Researcher: What surface does this nanobody cover on its target, the Burkholderia surface-adhesin protein E-like domain-containing protein?

Modeller: Mostly a face of beta strands, with neighbouring loops and part of a helix. All structures and binding outcomes here are computed predictions, not measurements.

Researcher: The target is: MAVAASPDVQILVDAGSVTKGSRGVIYVWTKTRYASPQTATGIEYAADMTRFALDCAGARYGITGGQFLNAQGKVLRQFDEPAAELEPIPVVSNIDAVARTVCTVDSGTWRGK

The starting binder, numbered sequentially rather than by an antibody scheme, is: QVQLVESGGGSVQAGGSLRLSCAASGSISSLKTLAWFRQAPGKGREGVAVIAVGIFYGDAVKGRFTISQDNAKNTLYLQMNSLKPEDTAMYYCAAQRQPPIMNPLGDLPIYRYWGQGTQVTVSS

Is the binder predicted to be worse after D107Y/P109V?

Modeller: Yes, far worse, with no reliable pose. In the parent sequence, our best design so far, binder Asp107 hydrogen-bonds to target Asn94, and Pro109 rests on target Val92 and Ser93. Disturbing these CDR3 contacts may be the cost, but the swaps aren't separated.

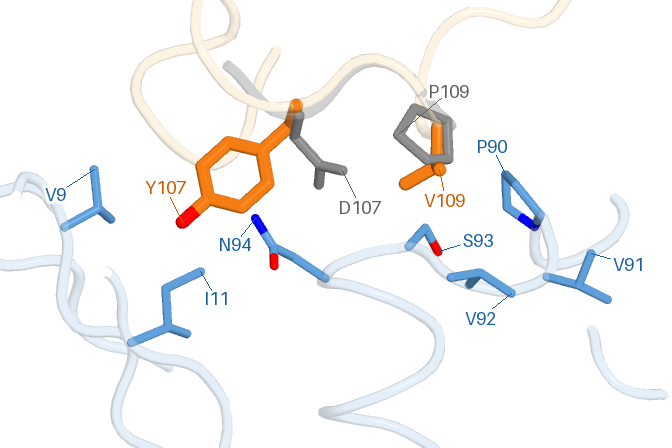
D107Y/P109V overlaid on the parent pose near target Val92, Ser93 and Asn94, with old side chains gray, new ones orange and target residues blue. Each close-up shows one of several predicted models, with close polar atoms joined by dashes; the text goes by what most predictions agree on, which may be fewer bonds.

Researcher: What does G54P/P99R/P109I/R112W do to predicted affinity?

Modeller: It lowers it sharply, and the model cannot place the binder confidently. The parent's Pro99 lies against target Ile63 and Phe79, a greasy spot that may suit arginine poorly. Tryptophan also cannot make Arg112's salt bridge to target Glu87.

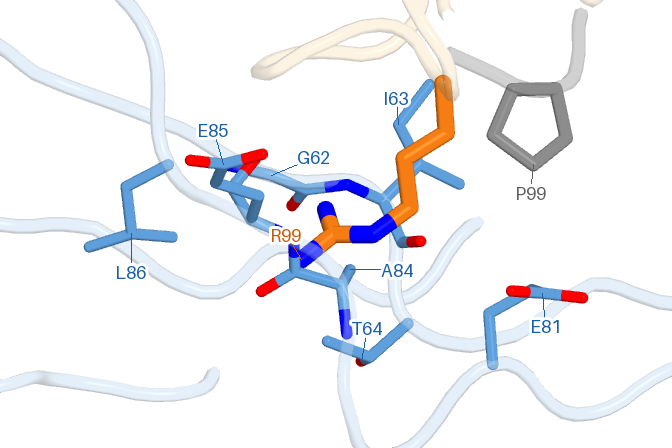
P99R overlaid on the parent pose near target Ile63, Glu81 and Glu85.

Researcher: Does V53D/F56A show enhanced affinity in the model?

Modeller: No, diminished. In CDR2, Asp53 trades valine's packing on target Phe79 for a salt bridge to Arg77. Ala56 cannot reach target Tyr45 and Phe68 as phenylalanine does, and binder Ile55 loses its backbone bonds to target Thr41. The new charge pair apparently doesn't compensate.

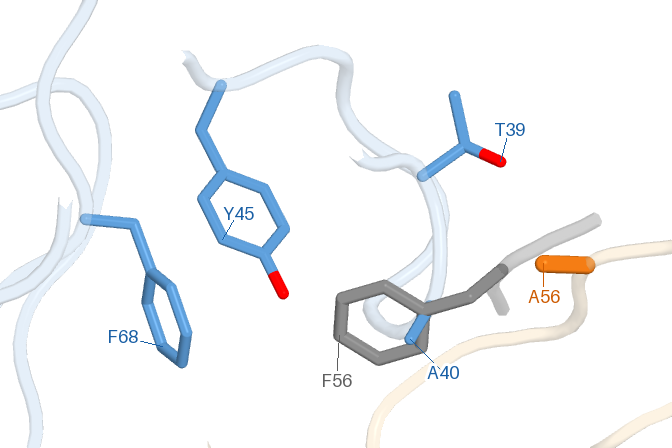
F56A beside target Thr39, Ala40, Tyr45 and Phe68.

Researcher: Would I55Q/I101W/N103M/P109F tighten or loosen the predicted grip?

Modeller: Neither, likely, so the parent stays. Gln55 keeps the backbone bonds to target Thr41. Residue 101 leaves target Phe68 and Phe79 for the hydrophobic patch around Ile11, Phe52 and Ile95. Residues 101 and 103 lose backbone bonds to target Tyr34, and Phe109 only grazes the target. Gains and losses may cancel.

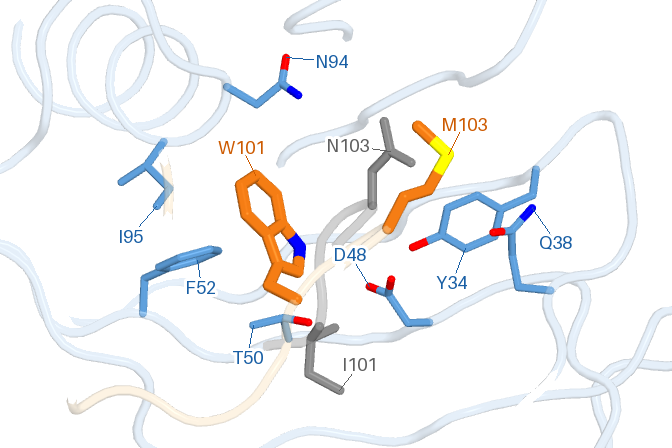
I101W/N103M among target Tyr34, Gln38, Phe52 and Ile95.

Researcher: Were the binder to carry F56K/M102W/D107E/P109A, how would it fare?

Modeller: Likely better, and this becomes the parent sequence. Trp102 keeps methionine's contacts with target Ile11, Phe52 and Asn94, adds Ile95 and Val98, and hydrogen-bonds to Thr32. Lys56 exchanges aromatic packing for a bond to target Gln38, Glu107 still bonds to Asn94, and Ala109 makes little contact. Filling the patch with tryptophan plausibly helps, though no swap is isolated.

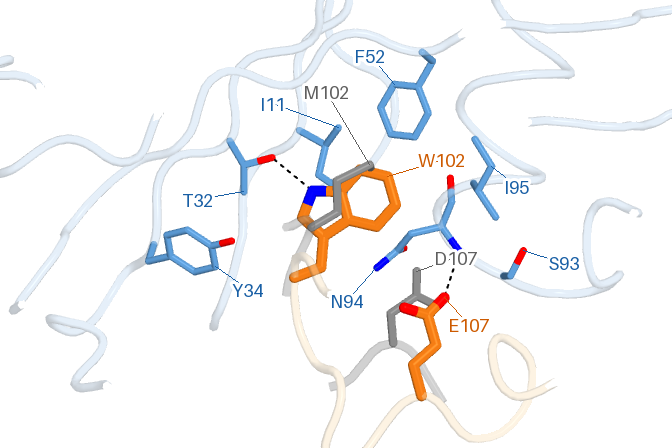
M102W/D107E near target Ile11, Thr32, Phe52 and Asn94.

Researcher: Is the binder expected to be worse after K32Y?

Modeller: Yes, much worse, without a dependable pose. Lys32 in CDR1 forms a salt bridge with target Glu81, which neutral tyrosine cannot. As this is the only swap, that charge pair probably matters.

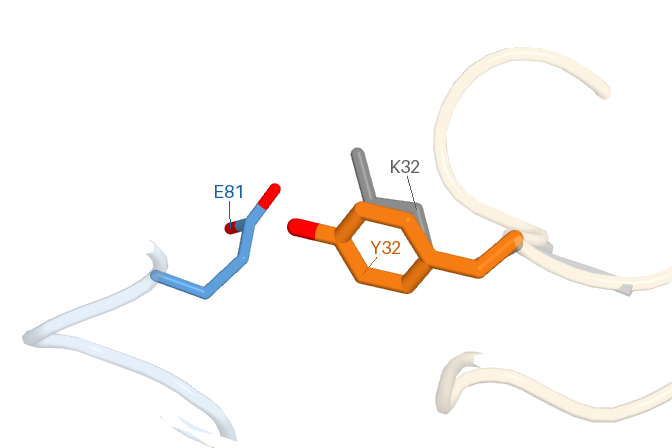
K32Y overlaid on the parent pose beside target Glu81.

Researcher: What does I55L/I110L do to computed affinity?

Modeller: It raises it, and both swaps carry forward. The pose shifts, and Leu110 packs against target Ile95, whereas isoleucine only brushes Pro90. Residue 55 loses its bond to target Thr41 and has no stable contact. The added hydrophobic packing may help, but so may the repositioning.

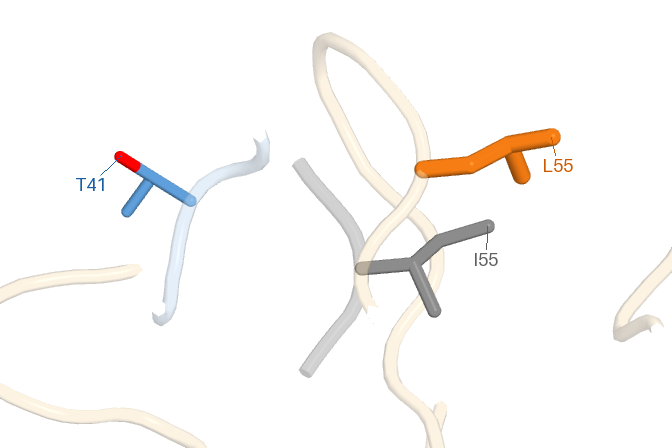
I55L near target Thr41.

Researcher: Does P100N show enhanced predicted affinity?

Modeller: Yes, enhanced, giving a new parent sequence. Proline hardly reaches target Phe68 and Phe79, while Asn100 sits against Ile63. The pose shifts again: binder Val53 packs on both phenylalanines, and Leu55 gains a backbone bond to target Thr41. Removing proline's constraint perhaps lets the loops settle.

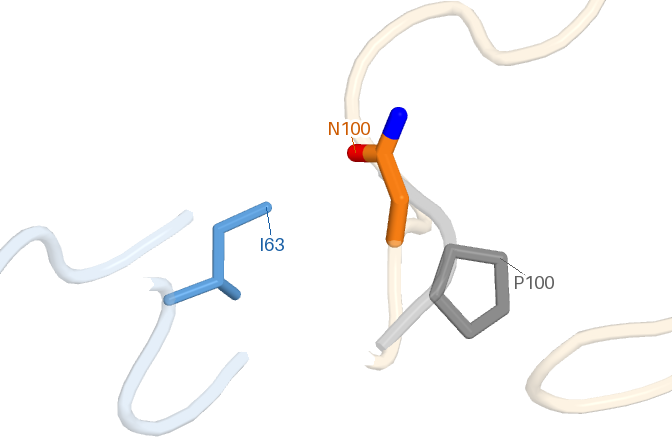
P100N beside target Ile63.

Researcher: Would V53L tighten or loosen the modelled grip?

Modeller: Loosen it greatly. Leucine keeps valine's contacts with target Phe68 and Phe79 and adds a backbone bond to Arg77. Elsewhere, binder Trp102 loses a bond to target Thr30, and Leu110 leaves target Tyr61. These contacts don't readily explain so large a drop.

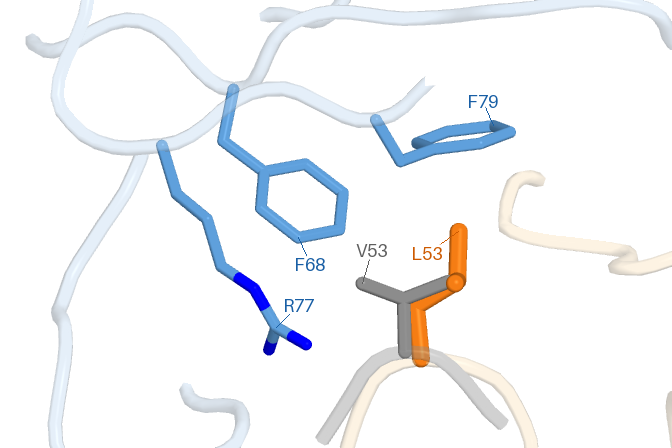
V53L among target Phe68, Arg77 and Phe79.

Researcher: How would a binder carrying L55I/I101V/E107P/A109P fare?

Modeller: Likely far worse, and its placement is uncertain. Valine shortens Ile101, which spans target Asp48, Gly66, Gln67, Phe68 and Phe79. Proline removes the Glu107 side chain, at a position bonded to target Asn94, and two new prolines could distort CDR3. Any of these might contribute.

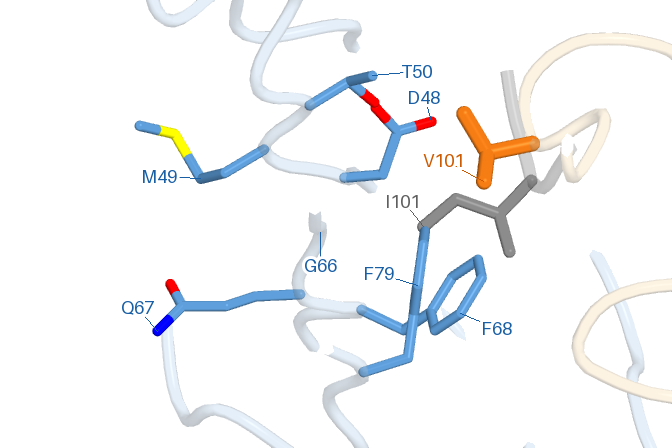
I101V near target Asp48, Gly66, Phe68 and Phe79.

Researcher: Is the binder predicted to be worse after V53E/G54S/P99L/N100V?

Modeller: Yes, by a wide margin. Glu53 gains a salt bridge and Ser54 a hydrogen bond, both to target Arg77. But Leu99 loses proline's contact with target Glu81, and Val100 scarcely meets Ile63. Again, pairing with Arg77 doesn't rescue a variant, perhaps because the acid sits against aromatic rings.

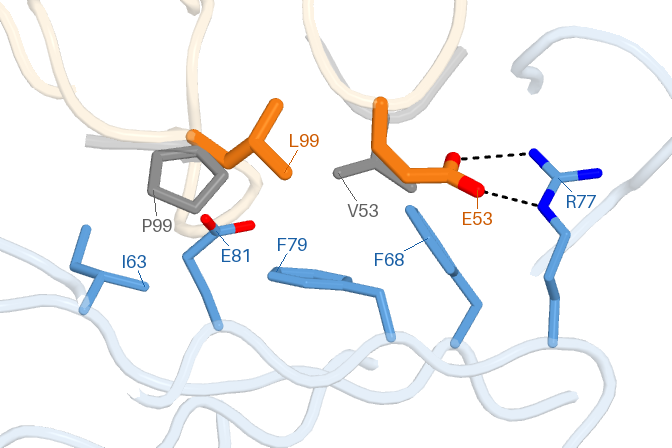
V53E/P99L near target Ile63, Phe68, Arg77, Phe79 and Glu81.

Researcher: What does K32Y/G54F/W102H/E107D do to expected affinity?

Modeller: It lowers it steeply. Tyr32 touches target Glu81 without a salt bridge, and of tryptophan's packing partners, the smaller His102 keeps only target Ile11. Phe54 gains target Ala40, Tyr45 and Phe68, and Asp107 still bonds to Asn94. K32Y is damaging alone, so histidine's share is unclear.

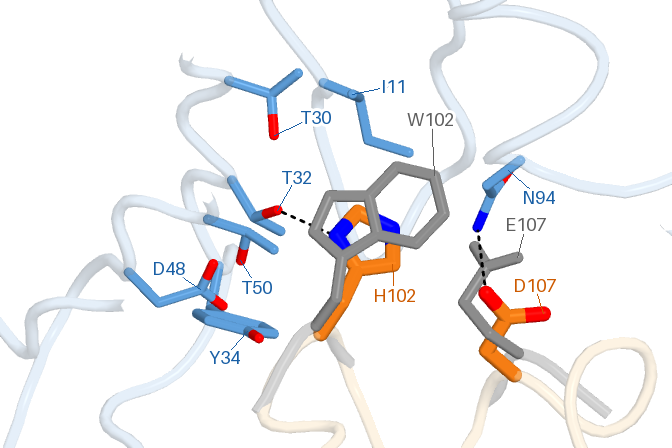
W102H/E107D near target Ile11, Thr30, Thr32 and Asn94.

Researcher: Does I101T/R112W show enhanced affinity in the model?

Modeller: No, greatly diminished. Thr101 bonds to target Thr50 and keeps both phenylalanines, but loses Asp48, Gly66 and Gln67. Trp112 gains target Pro88 and Pro90, where arginine only skims Glu87. A small polar residue may underfill the site at 101, though tryptophan could also be responsible.

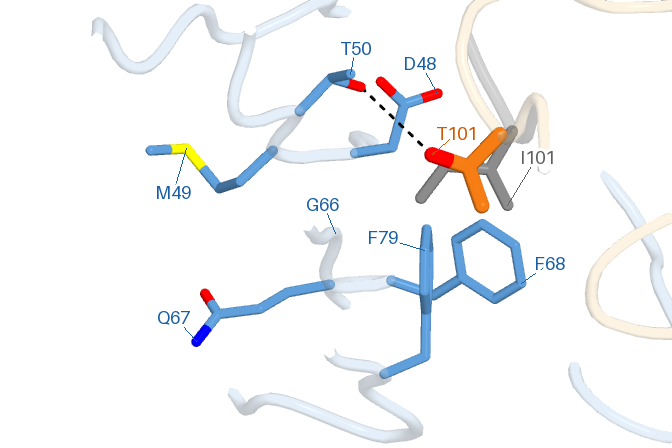
I101T among target Asp48, Thr50, Phe68 and Phe79.

Researcher: Would V53G tighten or loosen the predicted grip?

Modeller: Loosen it considerably. Glycine has no side chain to lay against target Phe68 and Phe79. Binder Leu55 and Lys56 also lose their bonds to target Thr41 and Tyr45, suggesting that valine helps seat CDR2.

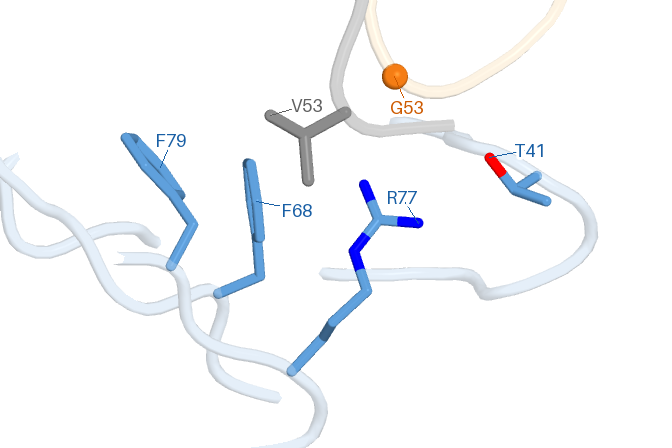
V53G near target Thr41, Phe68 and Phe79.

Researcher: Were the binder to carry G54Y/N100Y, how would it fare?

Modeller: Likely worse. Tyr54 packs on target Ala40, Tyr45 and Phe68, which glycine doesn't reach. Tyr100 leaves target Ile63 and bonds to Tyr34 and Asp48. Meanwhile, binder Lys56 and framework Lys62 lose bonds to target Tyr45 and Thr39. The rings may displace useful contacts as they add their own.

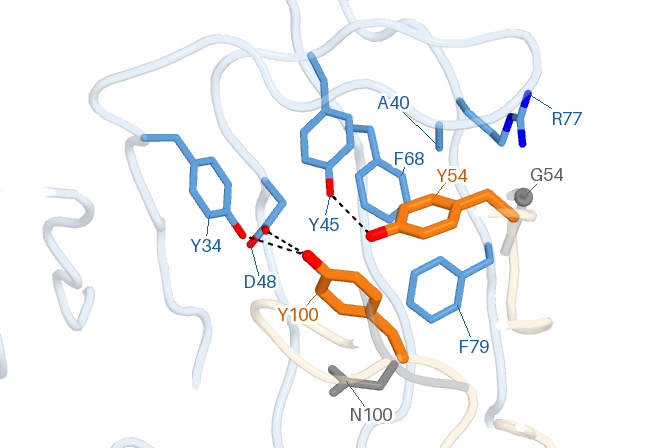
N100Y/G54Y among target Tyr34, Tyr45, Asp48 and Phe68.

Researcher: Is the binder expected to be worse after K32P/R97V/I101V/N103Q?

Modeller: Yes, far worse, and no trustworthy pose emerges. Proline cannot replace the salt bridge to target Glu81, and Ile101 is shortened again. The other swaps alter residues that touch target Glu87 and Tyr34, so the cause remains unresolved.

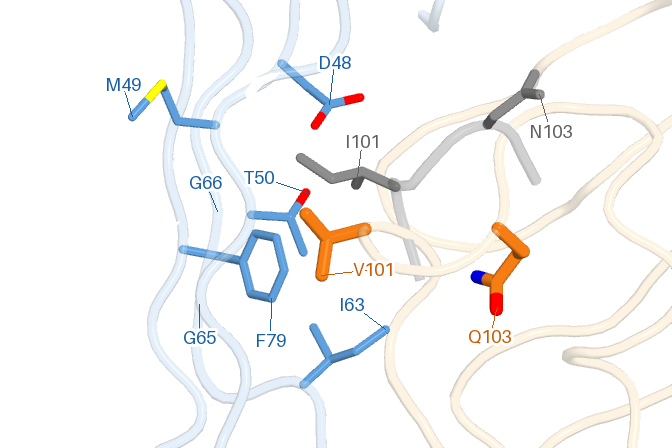
I101V/N103Q overlaid on the parent pose near target Asp48, Thr50, Ile63 and Phe79.

Researcher: What does Q98M/P99I/N100G/L110I do to predicted affinity?

Modeller: It lowers it substantially. Met98 packs where glutamine does but loses the hydrogen bonds to target Glu87 and the backbones of Ile63 and Glu85. Ile99 trades target Glu81 for Ile63, while Gly100 and Ile110 hold no lasting contact. Lost bonds and lost packing probably both count.

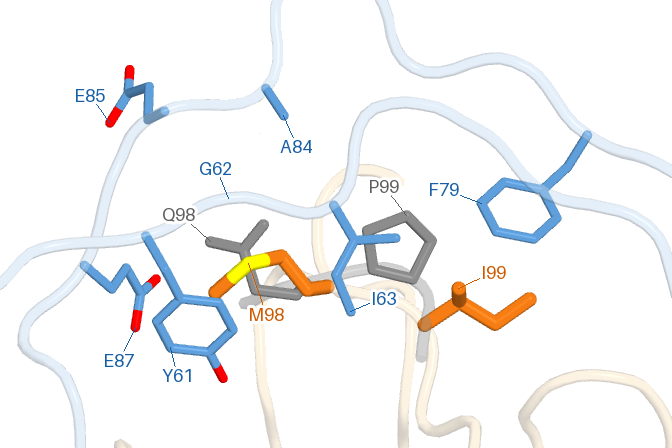
Q98M/P99I near target Tyr61, Ile63, Glu85 and Glu87.

Researcher: Which design is best overall?

Modeller: The one carrying I55L/F56K/P100N/M102W/D107E/P109A/I110L. It is predicted to bind far better than the start, with a confidently modelled interface: QVQLVESGGGSVQAGGSLRLSCAASGSISSLKTLAWFRQAPGKGREGVAVIAVGLKYGDAVKGRFTISQDNAKNTLYLQMNSLKPEDTAMYYCAAQRQPNIWNPLGELALYRYWGQGTQVTVSS

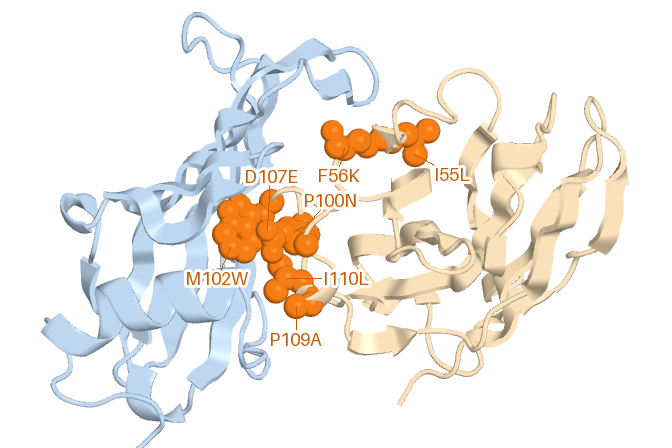
The final complex, with the target pale blue, the binder pale orange and side chains that differ from the start as orange spheres.

Researcher: What does this target want from a binder?

Modeller: The predictions favor a CDR3 that combines hydrophobic packing with polar anchors. Binder Trp102 fills the patch around target Ile11, Phe52 and Ile95, Ile101 covers Phe68 and Phe79, and Leu110 meets Tyr61 and Ile95. Binder Gln98, Asn103 and Glu107 hydrogen-bond to target Glu87, Tyr34 and Asn94, respectively. In CDR2, the backbone at 55 pairs with target Thr41, and Lys56 bonds to Gln38 and Tyr45.

Single swaps give the clearest guidance: lysine at 32 opposite target Glu81, valine rather than leucine or glycine at 53, and asparagine rather than proline at 100. More tentatively, since these come from combined swaps, the predictions favor avoiding acids at 53, smaller residues at 101 or 102, and replacements for Gly54 or Pro99. Extra contacts alone don't ensure better predicted binding.